The starting design was a helical minibinder of 68 residues, modelled against an RNA-binding protein from Aureitalea marina, with its third and fourth helices lying across a largely helical patch of the target. All structures were predicted, and every change in binding reflects a model's assessment of the interface, not a measurement.

Target sequence, possibly a single domain: MAKRKRSEQSMGDALNEILGKGPLSRGLDKVRVAEAWNAVMGPAIEKYTDRIYLENQTLYVSLSSSVLREELSYGREKIVRLLNEQLEKELVKELVLR

Starting binder sequence: MSEVERFAEAFQRAAEGSPARFAEVAARAARRLNPEEWQAAFELLQDQDLSDENLRIFLRGWREKFLQ

Predicted starting complex, target first:
């Protein structure tokens, strides 16, 4: 309130950061993570991806191929690093392949 | 035809034969394709119904190149 009008609408900016960017930022992060998975892993692996969602920095990925799940399990740590590099921020700490 | 396209076609043809033939193509691809080219070949094969054995052969080569 006290920060409005003086320059760049300080109260409006703060409110946007608390309300508009917080919940929307978390929603955008969930979308961005799914896009990062597809960009890093490619469309062929996307074809086997049934469900993907981010919960508390754990990325859960359901794969329709047990062969693919097994082969990716050997590279779980590397996949997390590649995803966070693509995202340019550390959104994922753990990958769970189901 | 590009090298990626030649390998994708070789994989497709080998998938109609034995897993040993498929593995021979994978061994050649491992010597010739960089990680990005292997990924591109995977994309060209995405409509192919690979057996589990052939898919494992392909993915192992892909993982060793891409995920190290």
């Amino acid at each position: 309130m006290a920060k409005r009008k003086r320059s760049e609408q300080s109260m409006g900016d703060a409110l946007n950061e608390i309300l508009g960017k917080g919940p929307l930022s978390r929603g955008l992060d969930k979308v961005r993570v799914a896009e990062a998975w597809n960009a890093v892993m490619g469309p062929a692996i996307e074809k086997y991806t049934d469900r993907i969602y981010l919960e508390n920095q754990t990325l859960y990925v359901s794969l329709s191929s047990s062969v693919l799940r097994e082969e990716l399990s050997y590279g779980r740590e590397k996949i997390v690093r590649l995803l966070n590099e693509q995202l340019e921020k550390e959104l994922v700490k753990e990958l769970v392949l189901r | 035809m590009s090298e990626v396209e030649r390998f994708a076609e070789a994989f497709q043809r080998a998938a109609e034969g034995s897993p040993a033939r498929f593995a021979e193509v994978a061994a050649r691809a491992a010597r010739r394709l960089n990680p990005e080219e292997w990924q591109a070949a995977f994309e060209l094969l995405q409509d192919q119904d690979l057996s589990d054995e052939n898919l494992r052969i392909f993915l192992r080569g892909w993982r060793e190149k891409f995920l190290q």

From binder helix 3, Gln39 hydrogen-bonded to the backbone of target Met41, Phe42 rested on target Ala44 and Ile45, and Glu43 lay against target Pro43. Gln46, in the following loop, made a backbone hydrogen bond to target Lys47. From helix 4, Asp52, Leu55, Arg56 and Leu59 surrounded target Val67, Trp62 met a nonpolar cluster, and Arg56 and Arg63 paired with target glutamates. Beyond that helix, binder Leu67 reached target Lys78 and Ile79. Each mutant was built on and compared with the baseline, the best design up to that point.

The first mutant, Q39H, replaced the helix 3 glutamine that bonded to the backbone of target Met41. Predicted affinity was much lower. His39 only grazed target Met41 and Gly42, although binder Gln68 gained a backbone hydrogen bond to target Lys78. In this setting, the shorter, stiffer histidine may have been unable to reach the glutamine's bonding partner.

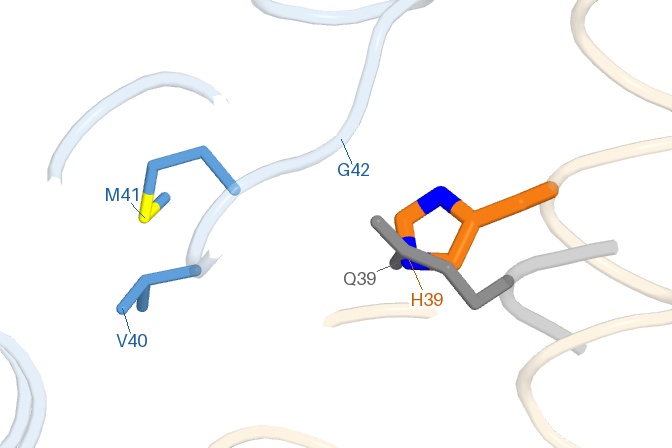
Q39H beside target Val40, Met41 and Gly42, with the old side chain in gray, the new one in orange and target residues in blue. Here and below, any dashes link polar atoms that lie close in one sampled model; the text follows the consensus of the predictions, so the two can differ.

L67K put a positive charge in place of the loop leucine that lay against target Lys78 and Ile79. The modelled interface deteriorated sharply. Lys67 kept only a faint contact with target Lys78, while binder Leu59 lost target Val67 and binder Trp62 lost target Met41 and Leu72. A charge probably suited neither the nonpolar isoleucine nor the like-charged lysine, and the disturbance appeared to spread along helix 4.

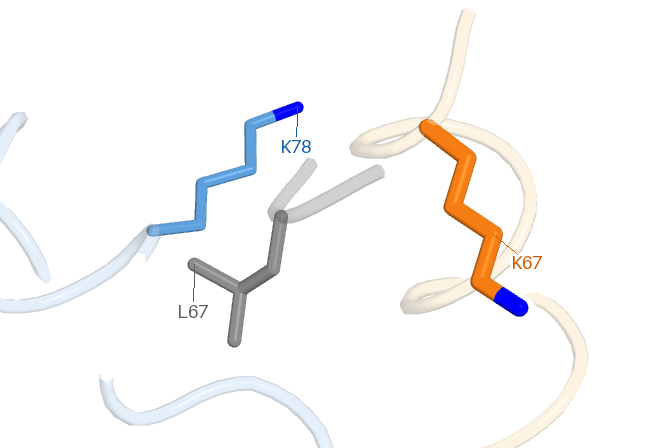
L67K near target Lys78, with the old binder laid onto the new pose.

L67A cut the same leucine back to a methyl group. Computed binding went down, though less than with lysine. Ala67 scarcely reached target Lys78, and binder Leu59 and Trp62 lost the same contacts as before. Since alanine adds no charge, the loss of nonpolar bulk seemed enough to loosen this end of the interface.

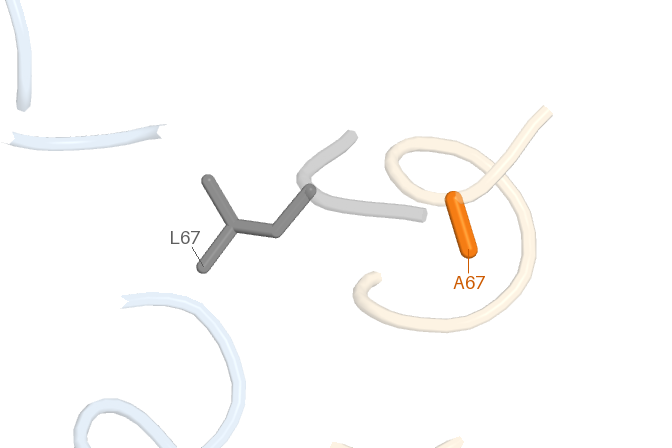
L67A, with the old binder laid onto the new pose and no target residue close enough to be drawn.

F42L+D52L changed both the helix 3 phenylalanine on target Ala44 and Ile45 and the helix 4 aspartate beside target Val67. Predicted affinity decreased greatly, and the model could not place the binder reliably. Leucine may have covered the nonpolar patch less well than the aromatic ring, but the two replacements could not be judged separately.

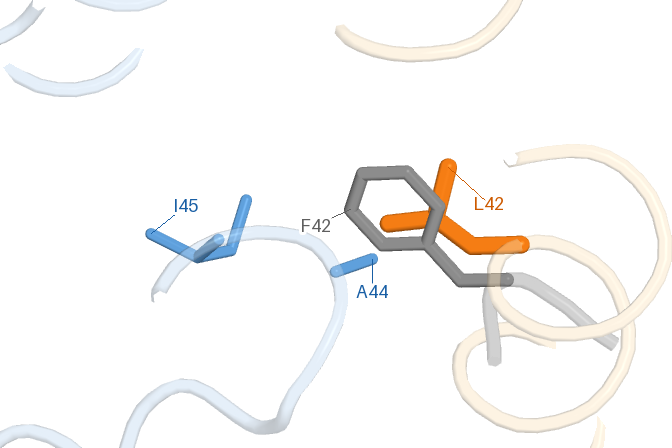
F42L with target Ala44 and Ile45.

W62L+R63Y altered neighbors in helix 4. Trp62 had contacted target Met41, Ile45 and Leu72, while Arg63 had formed a salt bridge and a backbone hydrogen bond with target Glu71 and leaned on target Tyr74. The result was a steep fall in computed binding, with no dependable binding geometry. The pair removed a large nonpolar surface and a complementary charge, and either loss could have been responsible.

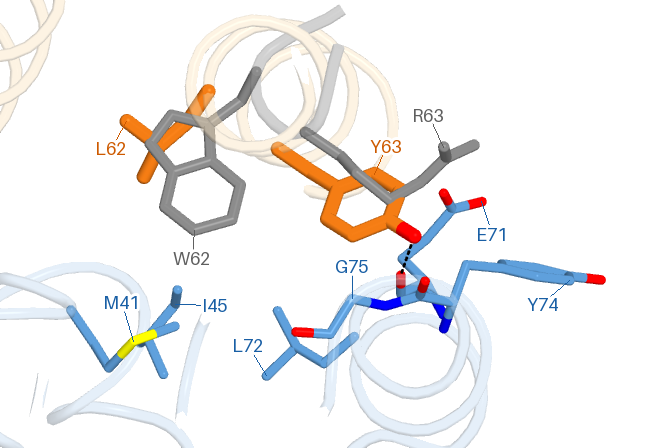
W62L+R63Y with target Met41, Ile45, Glu71, Leu72, Tyr74 and Gly75.

L59A shortened the helix 4 leucine that spanned target Val67, Leu68 and Glu71. Predicted affinity was lower. Ala59 retained only target Glu71, and binder Leu55 lost its hold on target Val67. Binder Arg60 came into contact with target Glu71, which apparently did not make up for the missing hydrophobic packing.

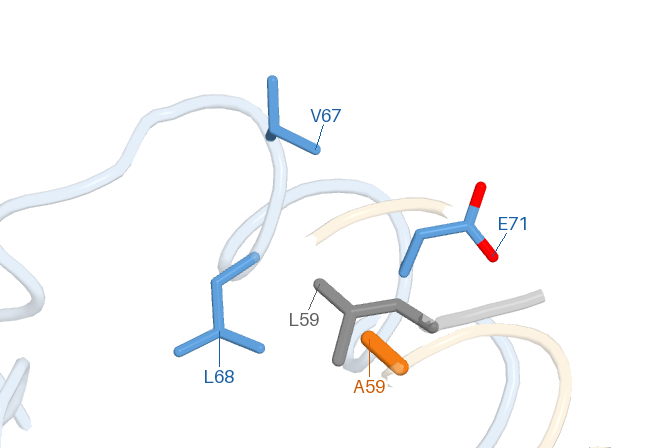
L59A with target Val67, Leu68 and Glu71.

E43A trimmed the helix 3 glutamate that lay against target Pro43. Computed binding went down substantially. Ala43 left the proline and merely brushed target Ala44, suggesting that this position needed a side chain long enough to meet the start of the target helix.

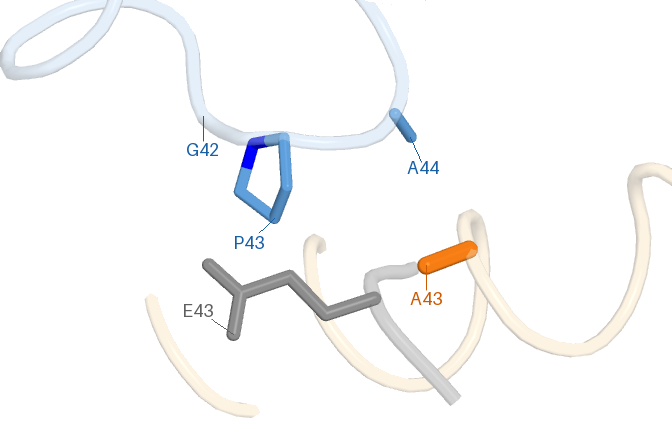
E43A with target Gly42, Pro43 and Ala44.

D47N neutralized a loop aspartate that made only marginal contact with target Lys47. Predicted affinity was essentially unchanged. Asn47 was just as peripheral, and binder Gln68 gained a backbone hydrogen bond to target Lys78. The negative charge seemed to contribute little in this pose, and the starting design remained the baseline.

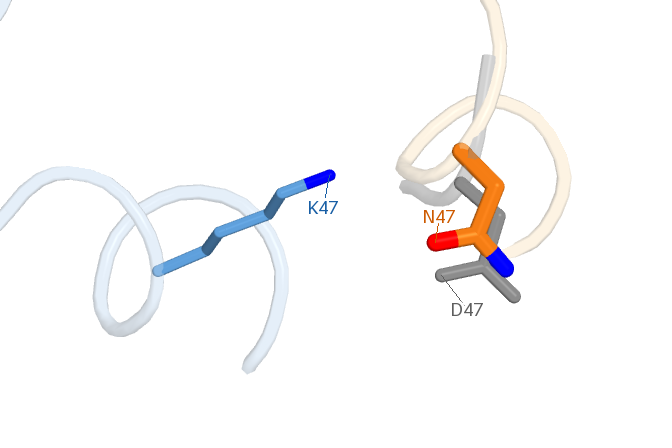
D47N with target Lys47.

In L55D, the helix 4 leucine resting on target Val67 became an aspartate. The modelled interface deteriorated severely, leaving the binder's position uncertain. Pressing a carboxylate against valine would cost it water without supplying a polar partner, which was a plausible cause.

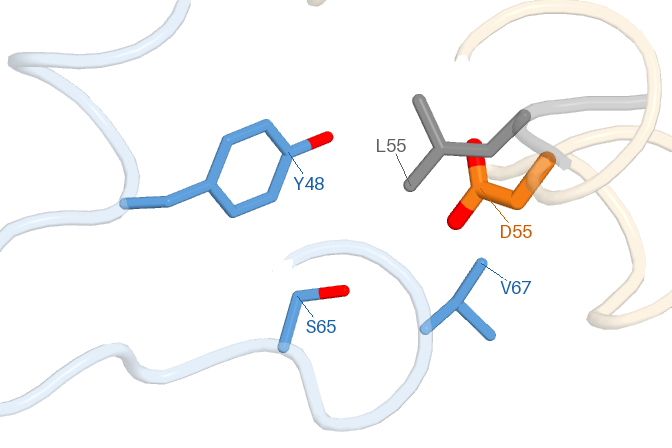
L55D with target Tyr48, Ser65 and Val67.

L55M+R60D exchanged that leucine for methionine and reversed the charge of binder Arg60, which lay just within reach of target Glu71. Predicted affinity was far lower, and again no trustworthy pose emerged. Asp60 may have repelled the glutamate, or the flexible methionine may have fitted the valine poorly; the mutant did not distinguish these possibilities.

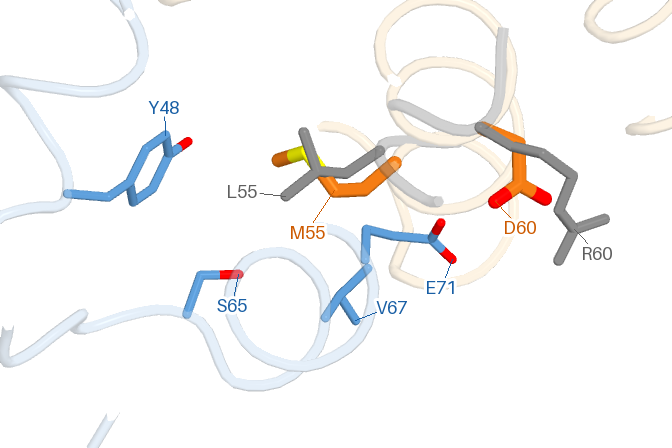
L55M+R60D with target Tyr48, Ser65, Val67 and Glu71.

Q46V replaced the loop glutamine whose contact was a backbone hydrogen bond to target Lys47. Predicted affinity increased, and this mutant became the baseline. Val46 nestled against target Ala44 and Lys47, and binder Asp47 formed a salt bridge with that lysine. A compact nonpolar side chain probably suited the alanine methyl group and the lysine's hydrocarbon stem better than glutamine had.

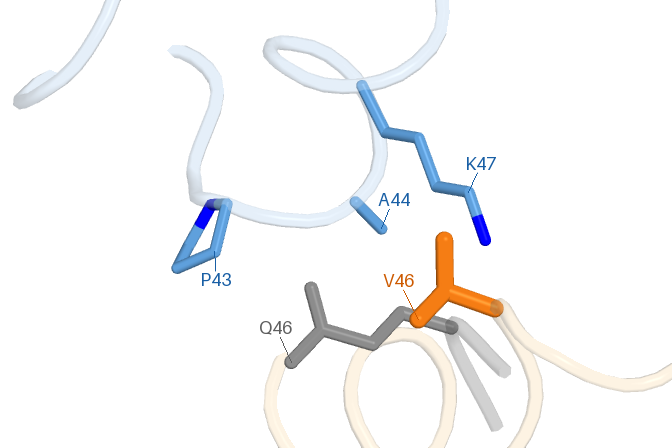
Q46V with target Pro43, Ala44 and Lys47.

Q39H was then tested with Val46 present, again replacing the glutamine bonded to the backbone of target Met41. Computed binding stayed about level, and the replacement was not kept. His39 now rested against target Met41, which may have offset the lost hydrogen bond. The contrast with the first mutant suggested that histidine's fit depended on how the rest of the binder was seated.

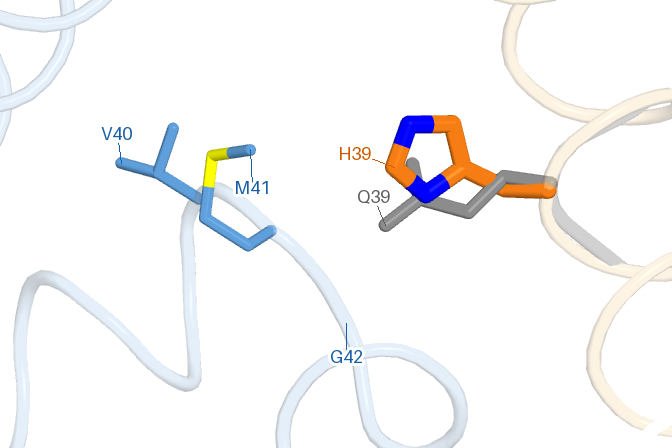
Q39H in the Val46 background, with target Val40, Met41 and Gly42.

P35G replaced a proline near the start of helix 3 that had no stable contact with the target. The modelled interface improved, and Gly35 joined Val46 in the baseline. The glycine made no stable contact either. Binder Val46 traded its packing against target Lys47 for a backbone hydrogen bond, and the salt bridge from binder Asp47 disappeared. These contacts did not clearly explain the gain, though a freer backbone may have let the helix settle differently.

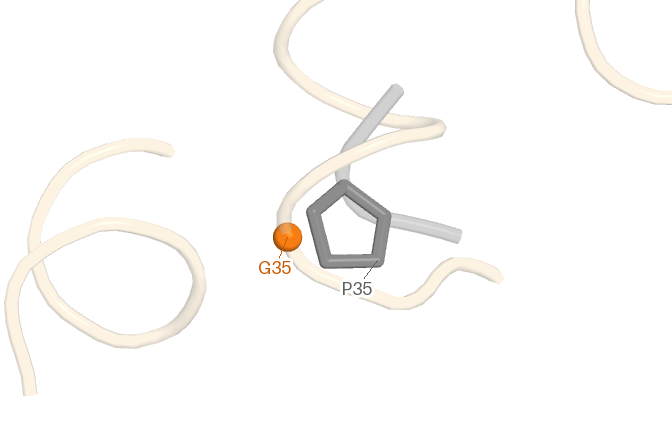
P35G, with no target residue close enough to be drawn.

L67G removed the side chain that contacted target Lys78 and Ile79. Predicted affinity decreased. Gly67 hardly touched target Lys78. Elsewhere, binder Phe42 and Val46 gained contact with target Tyr48, and Val46 exchanged its hydrogen bond to target Lys47 for packing. As with lysine and alanine, the likely cost was the loss of a bulky nonpolar group against the target isoleucine.

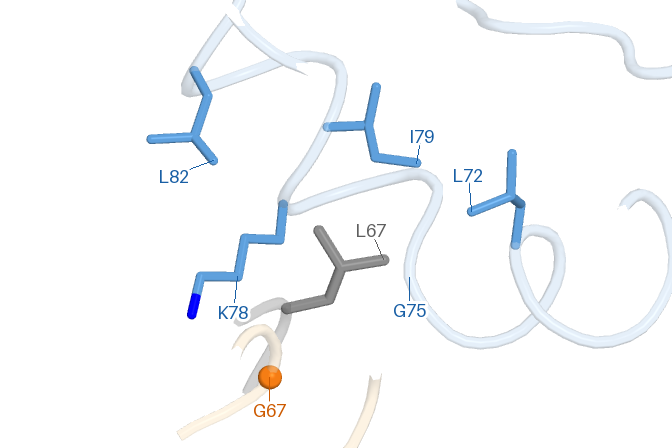
L67G with target Leu72, Gly75, Lys78, Ile79 and Leu82.

Q39H+E43N changed two residues a turn apart in helix 3. In this baseline, Gln39 bonded to the backbone of target Met41, while Glu43 lay against target Gly42 and Pro43 and bonded to the backbone of target Ala44. Computed binding went up, and both replacements were carried forward. His39 hydrogen-bonded to the backbone of target Val40 and rested on target Met41, and Asn43 preserved the glutamate's contacts. Binder Val46 gained target Pro43 and binder Gln48 made a backbone hydrogen bond to target Lys47, while binder Arg56 lost its salt bridge to target Glu71. The pair may have fitted the exposed target backbone more closely, but neither was tested alone on this baseline, so the credit could not be divided.

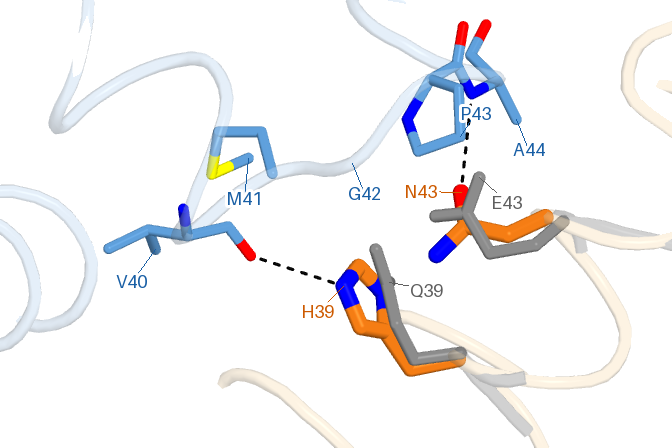
Q39H+E43N with target Val40, Met41, Gly42, Pro43 and Ala44.

A20E+W38M altered residues in helices 2 and 3, neither of which touched the target consistently. Predicted affinity showed no real change, and the baseline was retained. Glu20 and Met38 also stayed clear of the interface, which probably explained why the pair was tolerated.

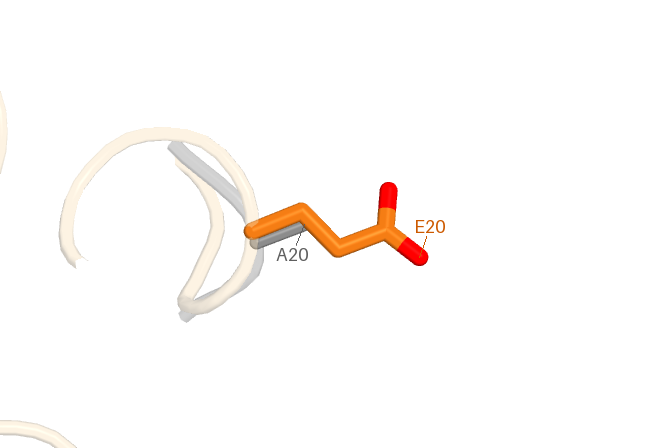
A20E, with no target residue close enough to be drawn.

Q48T+L55H replaced the loop glutamine that made a backbone hydrogen bond to target Lys47 and the helix 4 leucine on target Val67. The modelled interface deteriorated. Thr48 lost the hydrogen bond and only skimmed the lysine, while His55 contacted target Tyr48 as well as Val67. The lost bond or a more polar ring beside the valine could have accounted for the decline.

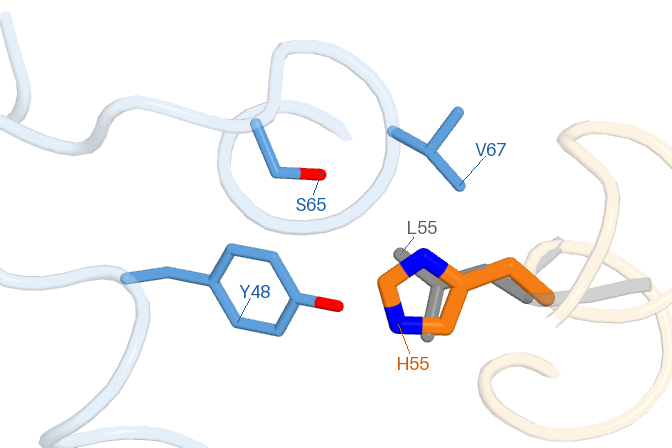
L55H with target Tyr48, Ser65 and Val67.

The best design overall was therefore P35G+Q39H+E43N+Q46V. Its predicted affinity was much higher than that of the starting design, and its interface was modelled with confidence.

Final binder sequence: MSEVERFAEAFQRAAEGSPARFAEVAARAARRLNGEEWHAAFNLLVDQDLSDENLRIFLRGWREKFLQ

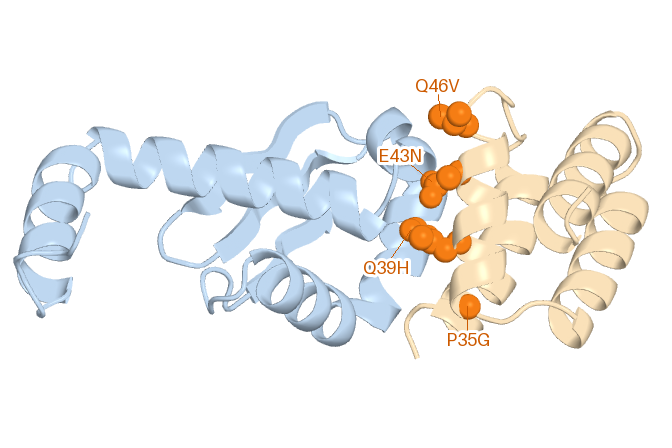
The final complex, with the target in pale blue, the binder in pale orange and the side chains that differ from the start as orange spheres.

Taken together, the predictions favored bulky nonpolar side chains along the target's hydrophobic surface: binder Leu55 and Leu59 around target Val67 and Leu68, and binder Leu67 against target Gly75, Lys78 and Ile79. Binder Phe42 covered target Ala44 and Ile45, and binder Trp62 covered target Ile45 and Leu72, although these two were only replaced in pairs with other residues. Binder Phe66, never varied, extended the packing to target Leu82.

From target Val40 to Ala44, the predictions favored side chains that both packed and bonded to backbone, as binder His39 and Asn43 did together, with a compact nonpolar valine at position 46. Opposite charges bordered the final interface, with binder Arg60 and Arg63 paired to target Glu71 and binder Asp49 to target Lys47, though none was tested singly. The changes to avoid, on these predictions, were shortening binder residues 59 or 67, reducing residue 43 to alanine, and placing aspartate at 55 or lysine at 67. Histidine at 39 was favored only in combination with the other retained replacements.